Client: My target is a bacterial cold-shock protein: MPTGTVKWFDHAKGYGFIHPDDGSADLFAHFSSIVETTDARPLARDDHVQYEVGPGKKGPQANTISVIG

My starting antibody Fv, numbered sequentially along each chain, is: VH: EVQLVESGGGLVQPGGSLRLSCAASGFGFSRSYIHWVRQAPGKGLEWVGWIRRGGGFTDYADSVKGRFTISADTSKNTAYLQMNSLRAEDTAVYYCARDLNQYFYWGQGTLVTVSS VL: DIQMTQSPSSLSASVGDRVTITCRASQDIGDFVAWYQQKPGKAPKLLIYSASTVYSGVPSRFSGSGSGTDFTLTISSLQPEDFATYYCQQVFELQVTFGQGTKVEIK

A model of the two together, with the target as the first chain:
Amino acid sequence: MPTGTVKWFDHAKGYGFIHPDDGSADLFAHFSSIVETTDARPLARDDHVQYEVGPGKKGPQANTISVIG
Amino acid sequence: EVQLVESGGGLVQPGGSLRLSCAASGFGFSRSYIHWVRQAPGKGLEWVGWIRRGGGFTDYADSVKGRFTISADTSKNTAYLQMNSLRAEDTAVYYCARDLNQYFYWGQGTLVTVSS
Amino acid sequence: DIQMTQSPSSLSASVGDRVTITCRASQDIGDFVAWYQQKPGKAPKLLIYSASTVYSGVPSRFSGSGSGTDFTLTISSLQPEDFATYYCQQVFELQVTFGQGTKVEIK
């Protein structure tokens, strides 16, 4: 299961980027792809996340993103 | 079934205040964001702000920052738009909308008229 | 913020005409575009989302295309009930923005 670290996420705009743990290219992360949990905060820089990689209009993007502890 | 019903619109004088309500009903896991959008008579659609339900996060268009406040009461499944220091240019139909990620689901709108 | 430049601002057309409305985004927004129809006194009604996906129940004469910065709504054969104002919307950012609208009137 792919994992990575949030590089940055702009709360007002609702998107950012994830740096994959395997060293591959940064992945686009959109607010619509974040798994909503009870009291979940927006993604933040340095959050450790898991996700699925899928095609996107700007190249590969992260889908089904969740914060892992 | 998702439903959004705005209320609280009316006539108010410049400098006055008014609070709009957006009563929501329905089901779904991805109901994170409620927006307010307004439309002045004969004009286009203008985004006003959003609130993330359950999280207390908000953002506003520059035209209303400092004058408008969006809040929610989760026990009543209702979002609010508190409008202060109203100006004539705030005259519009105000819609609340649920963000469904790829598009909006709209309420019917409520008219606010700011006039002497 | 992302500007959506919609054209034309109005047009006159006859029943049966092919109508094309365009939106241009100020930056690459992928396919994060929705199109709405609005009649006087009513809320916007969804036609197209994800730039090209026709919403359930919308007649097949409506179609959308585009990706990146340039997007098009097409009505292949205009019907009497299609006289309305049309808006594009970017949903790439949480601070959504709309095109200025295109009023489609009876010629």
């Amino acid at each position: 299961m792919p994992t990575g670290t949030v590089k940055w996420f702009d709360h007002a705009k609702g998107y950012g980027f994830i740096h994959p743990d395997d060293g591959s290219a940064d992945l686009f992360a959109h607010f619509s792809s974040i798994v909503e949990t009870t009291d979940a905060r927006p993604l933040a820089r340095d959050d450790h996340v898991q996700y699925e990689v899928g095609p996107g209009k700007k190249g590969p993007q992260a889908n089904t993103i969740s914060v892992i502890g | 079934e998702v439903q959004l019903v705005e209320s609280g619109g009316g006539l108010v004088q410049p400098g006055g205040s008014l609070r709009l309500s957006c009563a929501a009903s329905g089901f779904g896991f991805s109901r994170s964001y409620i927006h307010w959008v307004r439309q002045a008579p004969g004009k286009g659609l203008e985004w006003v702000g959003w609130i993330r339900r359950g999280g207390g996060f908000t953002d506003y268009a520059d035209s209303v920052k400092g004058r408008f406040t969006i809040s929610a009461d989760t026990s009543k499944n209702t979002a609010y738009l508190q409008m202060n220091s109203l100006r004539a240019e705030d005259t519009a139909v105000y819609y609340c909308a649920r963000d469904l990620n790829q598009y909006f689901y709209w309420g019917q709108g409520t008219l606010v008229t700011v006039s002497s | 913020d992302i500007q959506m430049t919609q054209s034309p601002s109005s047009l006159s057309a006859s029943v049966g005409d092919r109508v094309t409305i365009t939106c241009r985004a100020s930056q690459d927004i992928g396919d994060f575009v929705a199109w709405y129809q609005q009649k006087p006194g009513k809320a916007p009604k969804l036609l197209i989302y994800s730039a090209s996906t026709v919403y359930s129940g919308v007649p097949s004469r409506f179609s959308g295309s585009g990706s990146g910065t340039d997007f098009t709504l097409t009505i292949s054969s205009l019907q009497p009930e299609d006289f309305a104002t049309y808006y594009c919307q970017q949903v790439f950012e949480l601070q959504v923005t709309f095109g200025q609208g295109t009023k489609v009137e009876i010629k």

How does it sit?

Consultant: Every structure and outcome here is computed, and none is measured. Light-chain CDR-L3 lies across the target's Lys13, Gly14, Tyr15, Phe28, His30 and Phe31, while CDR-L1 reaches Lys57 and Lys58. Heavy-chain Arg52 forms a salt bridge with target Glu36, and heavy-chain Phe57 rests on target Pro42.

Client: Heavy-chain Asn101 meets target Ser32, and light-chain Phe32 meets target His30. Is Asn101Lys with Phe32Tyr favourable or unfavourable?

Consultant: Neither; it is predicted to be neutral. Both replacements keep the same partners, and the starting design remains the current lead.

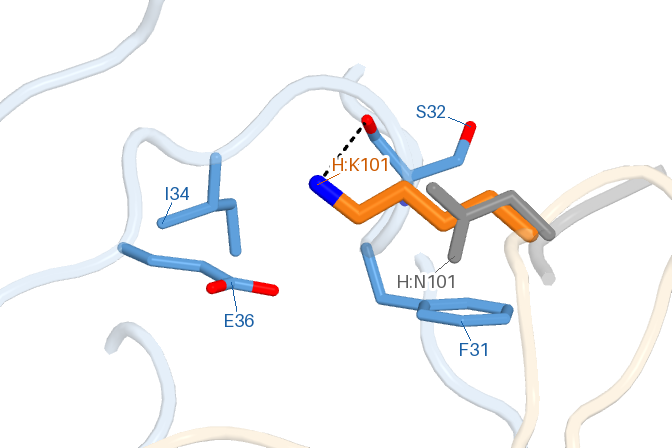
Heavy-chain Asn101Lys near target Phe31, Ser32, Ile34 and Glu36, with the old side chain gray, the new orange and the target blue. Each close-up shows one of several predicted models, with close polar atoms joined by dashes; some don't hold up in repeat predictions, and the text doesn't count them.

Client: Heavy-chain Asp99, in CDR-H3, grazes target Phe31. Would Asp99Tyr loosen the hold?

Consultant: No, the predicted hold tightens, making this the current lead. Tyrosine settles against Phe31, although heavy-chain Asn101 leaves target Ser32. Removing a charge beside that nonpolar ring plausibly helps.

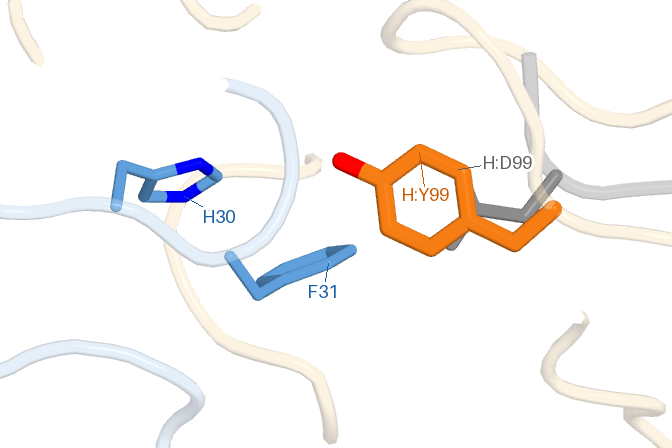
Heavy-chain Asp99Tyr with target His30 and Phe31.

Client: Heavy-chain Gly54 and Asn101 now lack steady contacts. With Gly54Asn and Asn101Lys, is binding stronger or weaker?

Consultant: Stronger, as modelled, so both are kept. Asn54 brushes the target loop at Asp39, Ala40 and Arg41, while Lys101 finds no partner. The loop contact may help, but neither mutation is isolated.

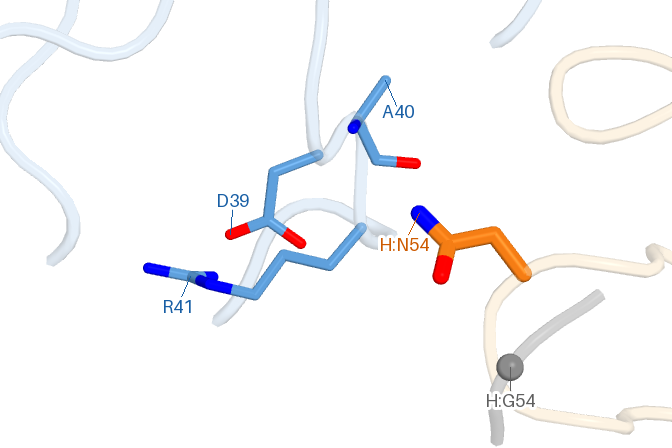
Heavy-chain Gly54Asn with target Asp39, Ala40 and Arg41.

Client: Heavy-chain Leu100 skims target Glu36, and light-chain Asp28 forms a salt bridge with target Lys58. How does Leu100Lys plus Asp28Trp fare against the current lead?

Consultant: Worse, in the prediction. Lys100 makes no lasting contact, and tryptophan lies against Lys57 and Lys58 without pairing charges. The lost bridge is a likely cost, though either mutation could contribute.

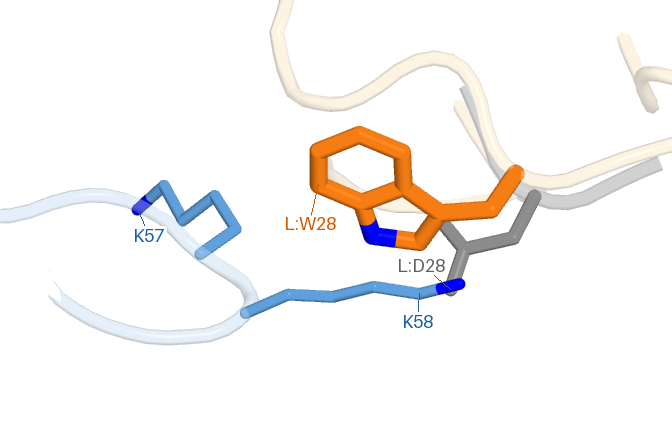
Light-chain Asp28Trp with target Lys57 and Lys58.

Client: Heavy-chain Arg31, in CDR-H1, leans on target Glu36 and Thr37. What is the effect of Arg31Ser?

Consultant: Predicted binding improves, and we keep it. Serine only grazes Glu36, while heavy-chain Tyr99 gains contact with target Ser32. A smaller residue may let the heavy chain seat better.

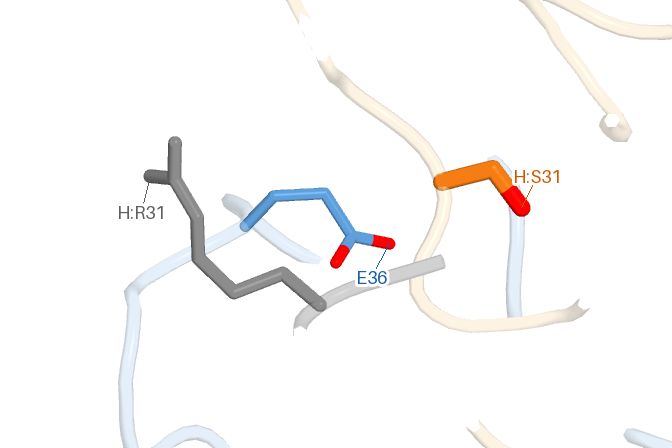
Heavy-chain Arg31Ser near target Glu36, with the old binder overlaid on the new pose.

Client: Light-chain Glu93 rests against target Lys13 and Tyr15. Is Glu93Arg favourable?

Consultant: It is predicted to be strongly unfavourable. Arginine puts a positive charge beside Lys13, so repulsion is the likely cause. The Tyr15 contact goes, as does heavy-chain Phe57's contact with target His11.

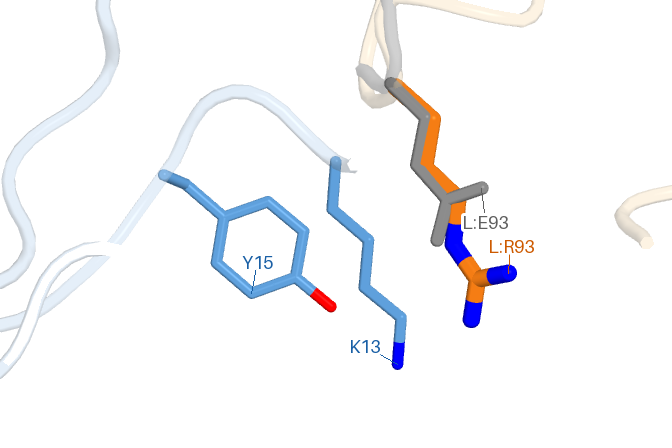
Light-chain Glu93Arg with target Lys13 and Tyr15.

Client: Light-chain Asp28 holds target Lys58 by a salt bridge and a backbone hydrogen bond. Would Asp28Gln loosen the grip?

Consultant: Yes, the modelled grip loosens. Glutamine loses both links and hardly reaches Lys58, suggesting that polarity cannot substitute for charge.

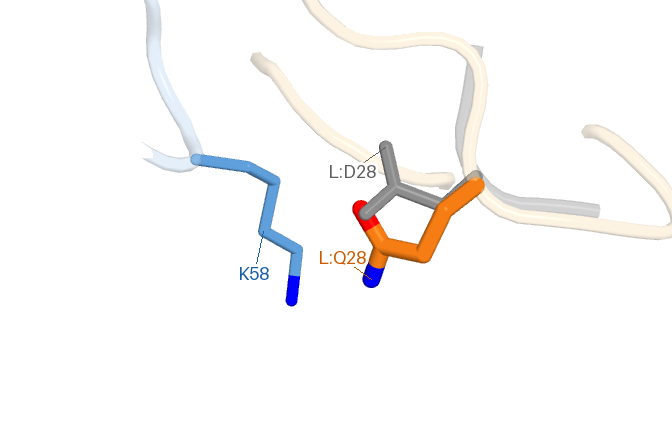
Light-chain Asp28Gln with target Lys58.

Client: Heavy-chain Arg52, in CDR-H2, now hydrogen-bonds to the backbone of target Ala40 and lies along Arg41 and Pro42. Is Arg52Phe stronger or weaker?

Consultant: Much weaker, by prediction. Phenylalanine touches all three but loses the hydrogen bond, and light-chain Phe32 leaves target Phe28. A wholly nonpolar ring may suit this loop's exposed backbone poorly.

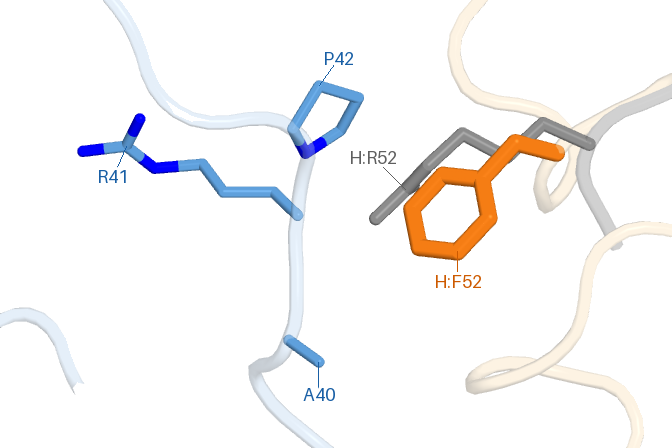
Heavy-chain Arg52Phe with target Ala40, Arg41 and Pro42.

Client: Heavy-chain Gln102 brushes target Ser32. Light-chain Leu94 contacts target Lys13, Gly14 and Phe31, with a backbone-to-backbone hydrogen bond to Lys13. How does Gln102Leu with Leu94Val compare?

Consultant: It is expected to fare worse. Leu102 skims target His30 and Ser32, while Val94 keeps the bond but loses Gly14. Valine may underfill the site, though the two effects cannot be separated.

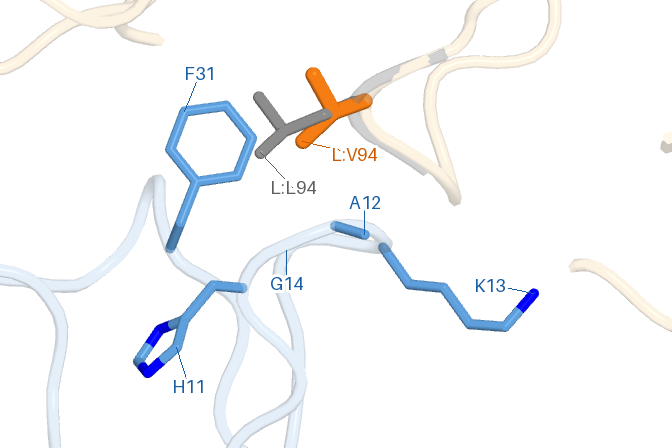
Light-chain Leu94Val with target His11, Ala12, Lys13, Gly14 and Phe31.

Client: Light-chain Phe32 sits against target Phe28 and His30. What does Phe32Tyr do alone?

Consultant: Predicted binding is essentially unaltered, so the current lead stays. Tyrosine keeps both contacts, and its hydroxyl apparently adds little.

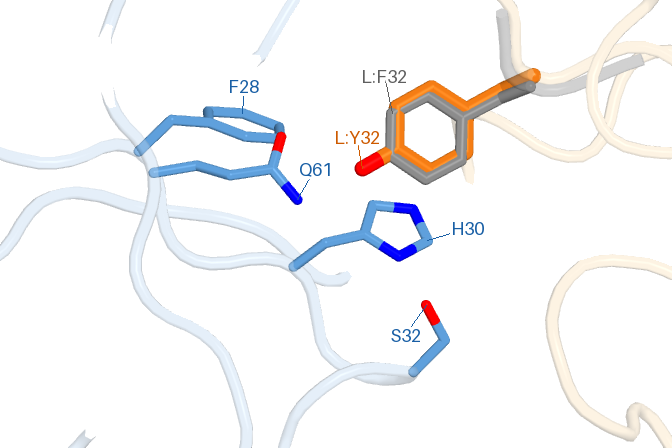
Light-chain Phe32Tyr with target Phe28, His30, Ser32 and Gln61.

Client: Heavy-chain Ser31 just reaches target Glu36. Is Ser31Gly favourable or unfavourable?

Consultant: It looks neutral in the prediction, and serine stays. Glycine brushes Glu36 and Thr37, which fits the idea that smallness matters here.

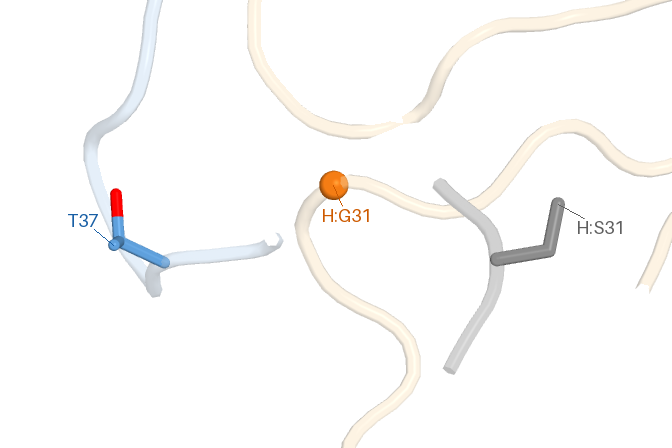
Heavy-chain Ser31Gly near target Thr37, with the old binder overlaid on the new pose.

Client: Light-chain Asp28 still has both links to target Lys58. Would Asp28Pro loosen the hold?

Consultant: Yes, that is the prediction. Proline has neither a charge nor a backbone NH, and retains only a glancing contact. Lys58 seems to want an acidic partner.

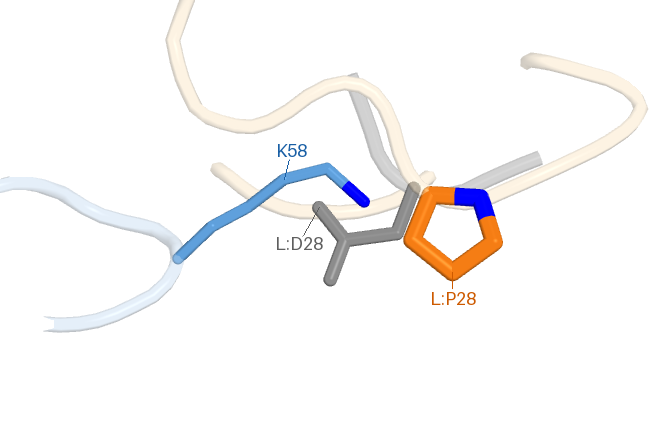
Light-chain Asp28Pro with target Lys58.

Client: Back to heavy-chain Arg52, against target Ala40, Arg41 and Pro42. Is Arg52His stronger or weaker?

Consultant: Stronger, as computed, and it becomes the current lead. Histidine keeps the Arg41 and Pro42 contacts. Heavy-chain Ser31 now touches target Ala40 and hydrogen-bonds to Thr37's backbone, and heavy-chain Asn54 meets Arg41. Like phenylalanine, histidine gives up the Ala40 bond, so its smaller, polar ring may make the difference by letting neighbours approach.

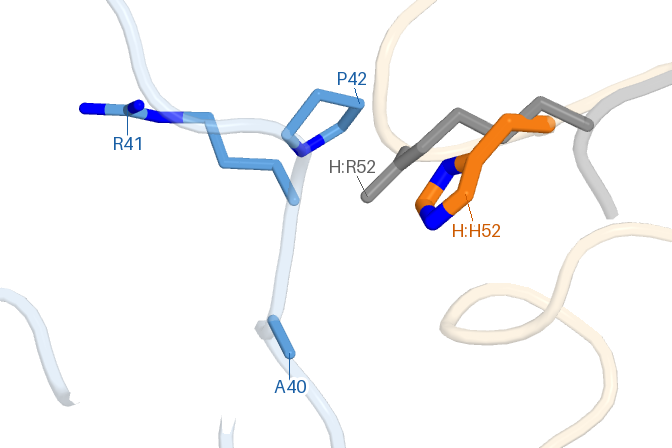
Heavy-chain Arg52His with target Ala40, Arg41 and Pro42.

Client: Heavy-chain Gly28 has no regular partner. How does Gly28Thr fare?

Consultant: About equally, by prediction, so it is not kept. Threonine reaches target Thr38, but this peripheral contact seems to count for little.

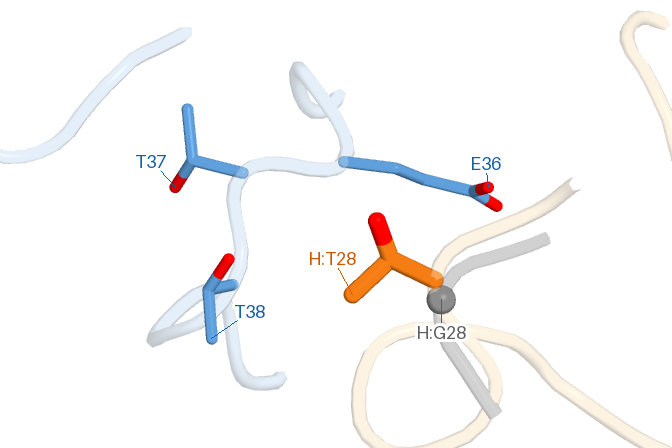
Heavy-chain Gly28Thr with target Glu36, Thr37 and Thr38.

Client: Heavy-chain Ser32 lightly touches target Glu36, and heavy-chain Trp50 grazes target His11 and Ala12. What is the effect of Ser32Asn with Trp50Met?

Consultant: Predicted binding suffers. Asn32 hydrogen-bonds to Glu36 and Thr37's backbone, while Met50 skims only His11. Heavy-chain Ser31 and Asn54, however, lose the contacts they gained with His52. That may outweigh the new bonds, and either mutation could be responsible.

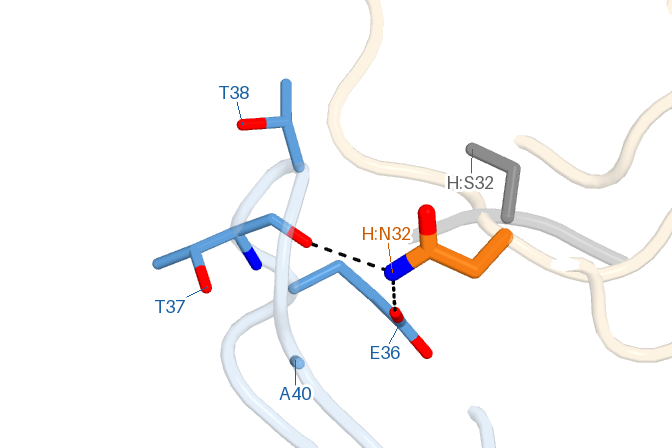
Heavy-chain Ser32Asn with target Glu36, Thr37, Thr38 and Ala40.

Client: Heavy-chain Tyr99 lies against target Phe31 and Ser32, and light-chain Phe32 against target Phe28 and His30. Is Tyr99Ala with Phe32Tyr favourable?

Consultant: Favourable, as modelled, and both are kept. Ala99 just brushes target Phe31 and Glu36, while Tyr32 retains its partners. The contacts do not explain the gain. Phe32Tyr alone looks neutral in an earlier lead, hinting at position 99, where being uncharged may matter more than having a ring.

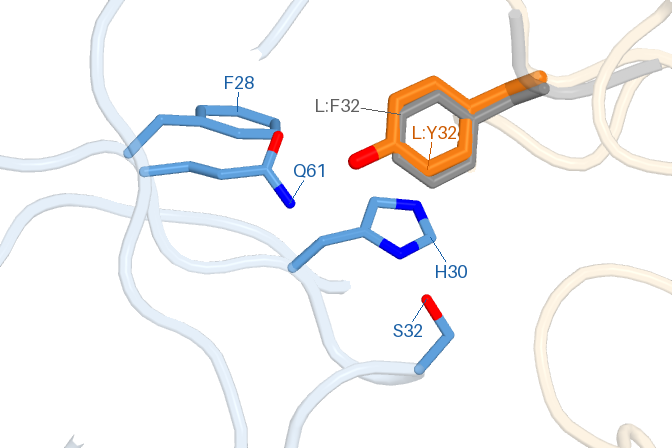
Light-chain Phe32Tyr with target Phe28, His30, Ser32 and Gln61.

Client: Light-chain Leu94 still nestles among target Lys13, Gly14 and Phe31. Would Leu94Lys loosen the hold?

Consultant: Yes, the predicted hold loosens sharply. Lysine keeps those contacts and even hydrogen-bonds to target His11's backbone, but bonds from heavy-chain Ser32 to target Glu36 and light-chain Glu93 to target Tyr15 vanish. A positive charge between Phe31 and Lys13 is probably costly.

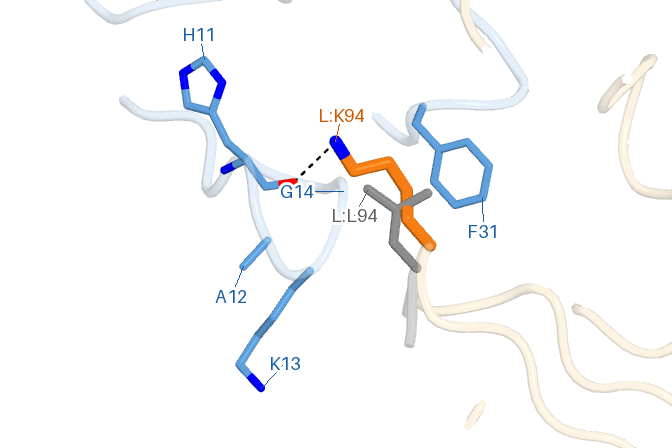
Light-chain Leu94Lys with target His11, Ala12, Lys13, Gly14 and Phe31.

Client: Heavy-chain Tyr33 rests on target Phe31, while light-chain Ile29 has no steady contact. Is Tyr33Pro with Ile29Pro stronger or weaker?

Consultant: Far weaker, in the prediction. Pro33 loses Phe31, Pro29 only grazes target Lys58, and light-chain Asp28's salt bridge breaks. Either proline could distort its loop.

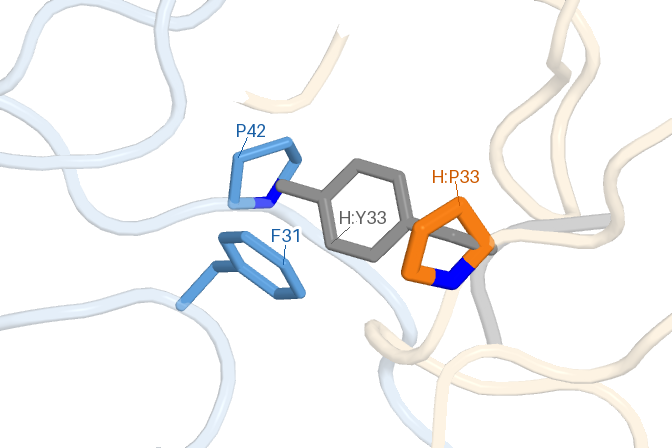
Heavy-chain Tyr33Pro with target Phe31 and Pro42.

Client: Which mutant is best overall?

Consultant: The one carrying heavy-chain Arg31Ser, Arg52His, Gly54Asn, Asp99Ala and Asn101Lys, with light-chain Phe32Tyr. It is predicted to bind far better than the start, with a confidently modelled interface.

Its sequence is: VH: EVQLVESGGGLVQPGGSLRLSCAASGFGFSSSYIHWVRQAPGKGLEWVGWIHRNGGFTDYADSVKGRFTISADTSKNTAYLQMNSLRAEDTAVYYCARALKQYFYWGQGTLVTVSS VL: DIQMTQSPSSLSASVGDRVTITCRASQDIGDYVAWYQQKPGKAPKLLIYSASTVYSGVPSRFSGSGSGTDFTLTISSLQPEDFATYYCQQVFELQVTFGQGTKVEIK

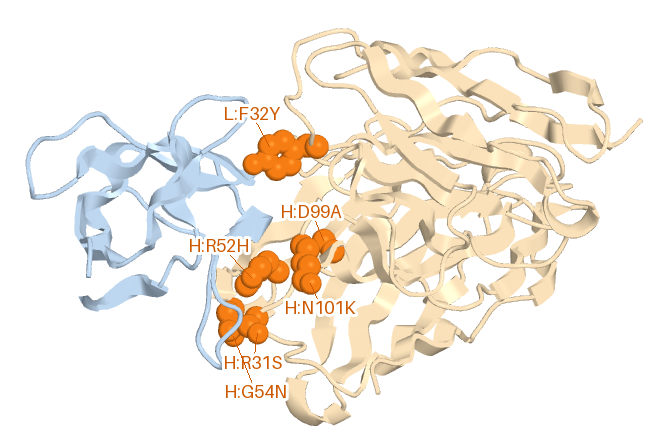
The final complex, with the target pale blue, the binder pale orange and changed side chains as orange spheres.

Client: What does this target want from a binder?

Consultant: The predictions favour acidic residues at light-chain 28 and 93, facing target Lys58 and Lys13. They favour aromatics at light-chain 32 and 92 over target Phe28, His30 and Tyr15, with light-chain Leu94 and heavy-chain Tyr33 against target Phe31.

Along the target loop from Glu36 to Pro42, they favour compact, mostly polar heavy-chain residues: serine or glycine at 31, Ser32, His52 and Asn54. Heavy-chain Arg98 pairs with Glu36 in the final model, and heavy-chain 99 does better uncharged.

They argue against positive charges at light-chain 93 or 94, replacing light-chain Asp28, phenylalanine at heavy-chain 52, and the paired prolines in CDR-H1 and CDR-L1. An added contact or hydrogen bond does not by itself improve predicted binding.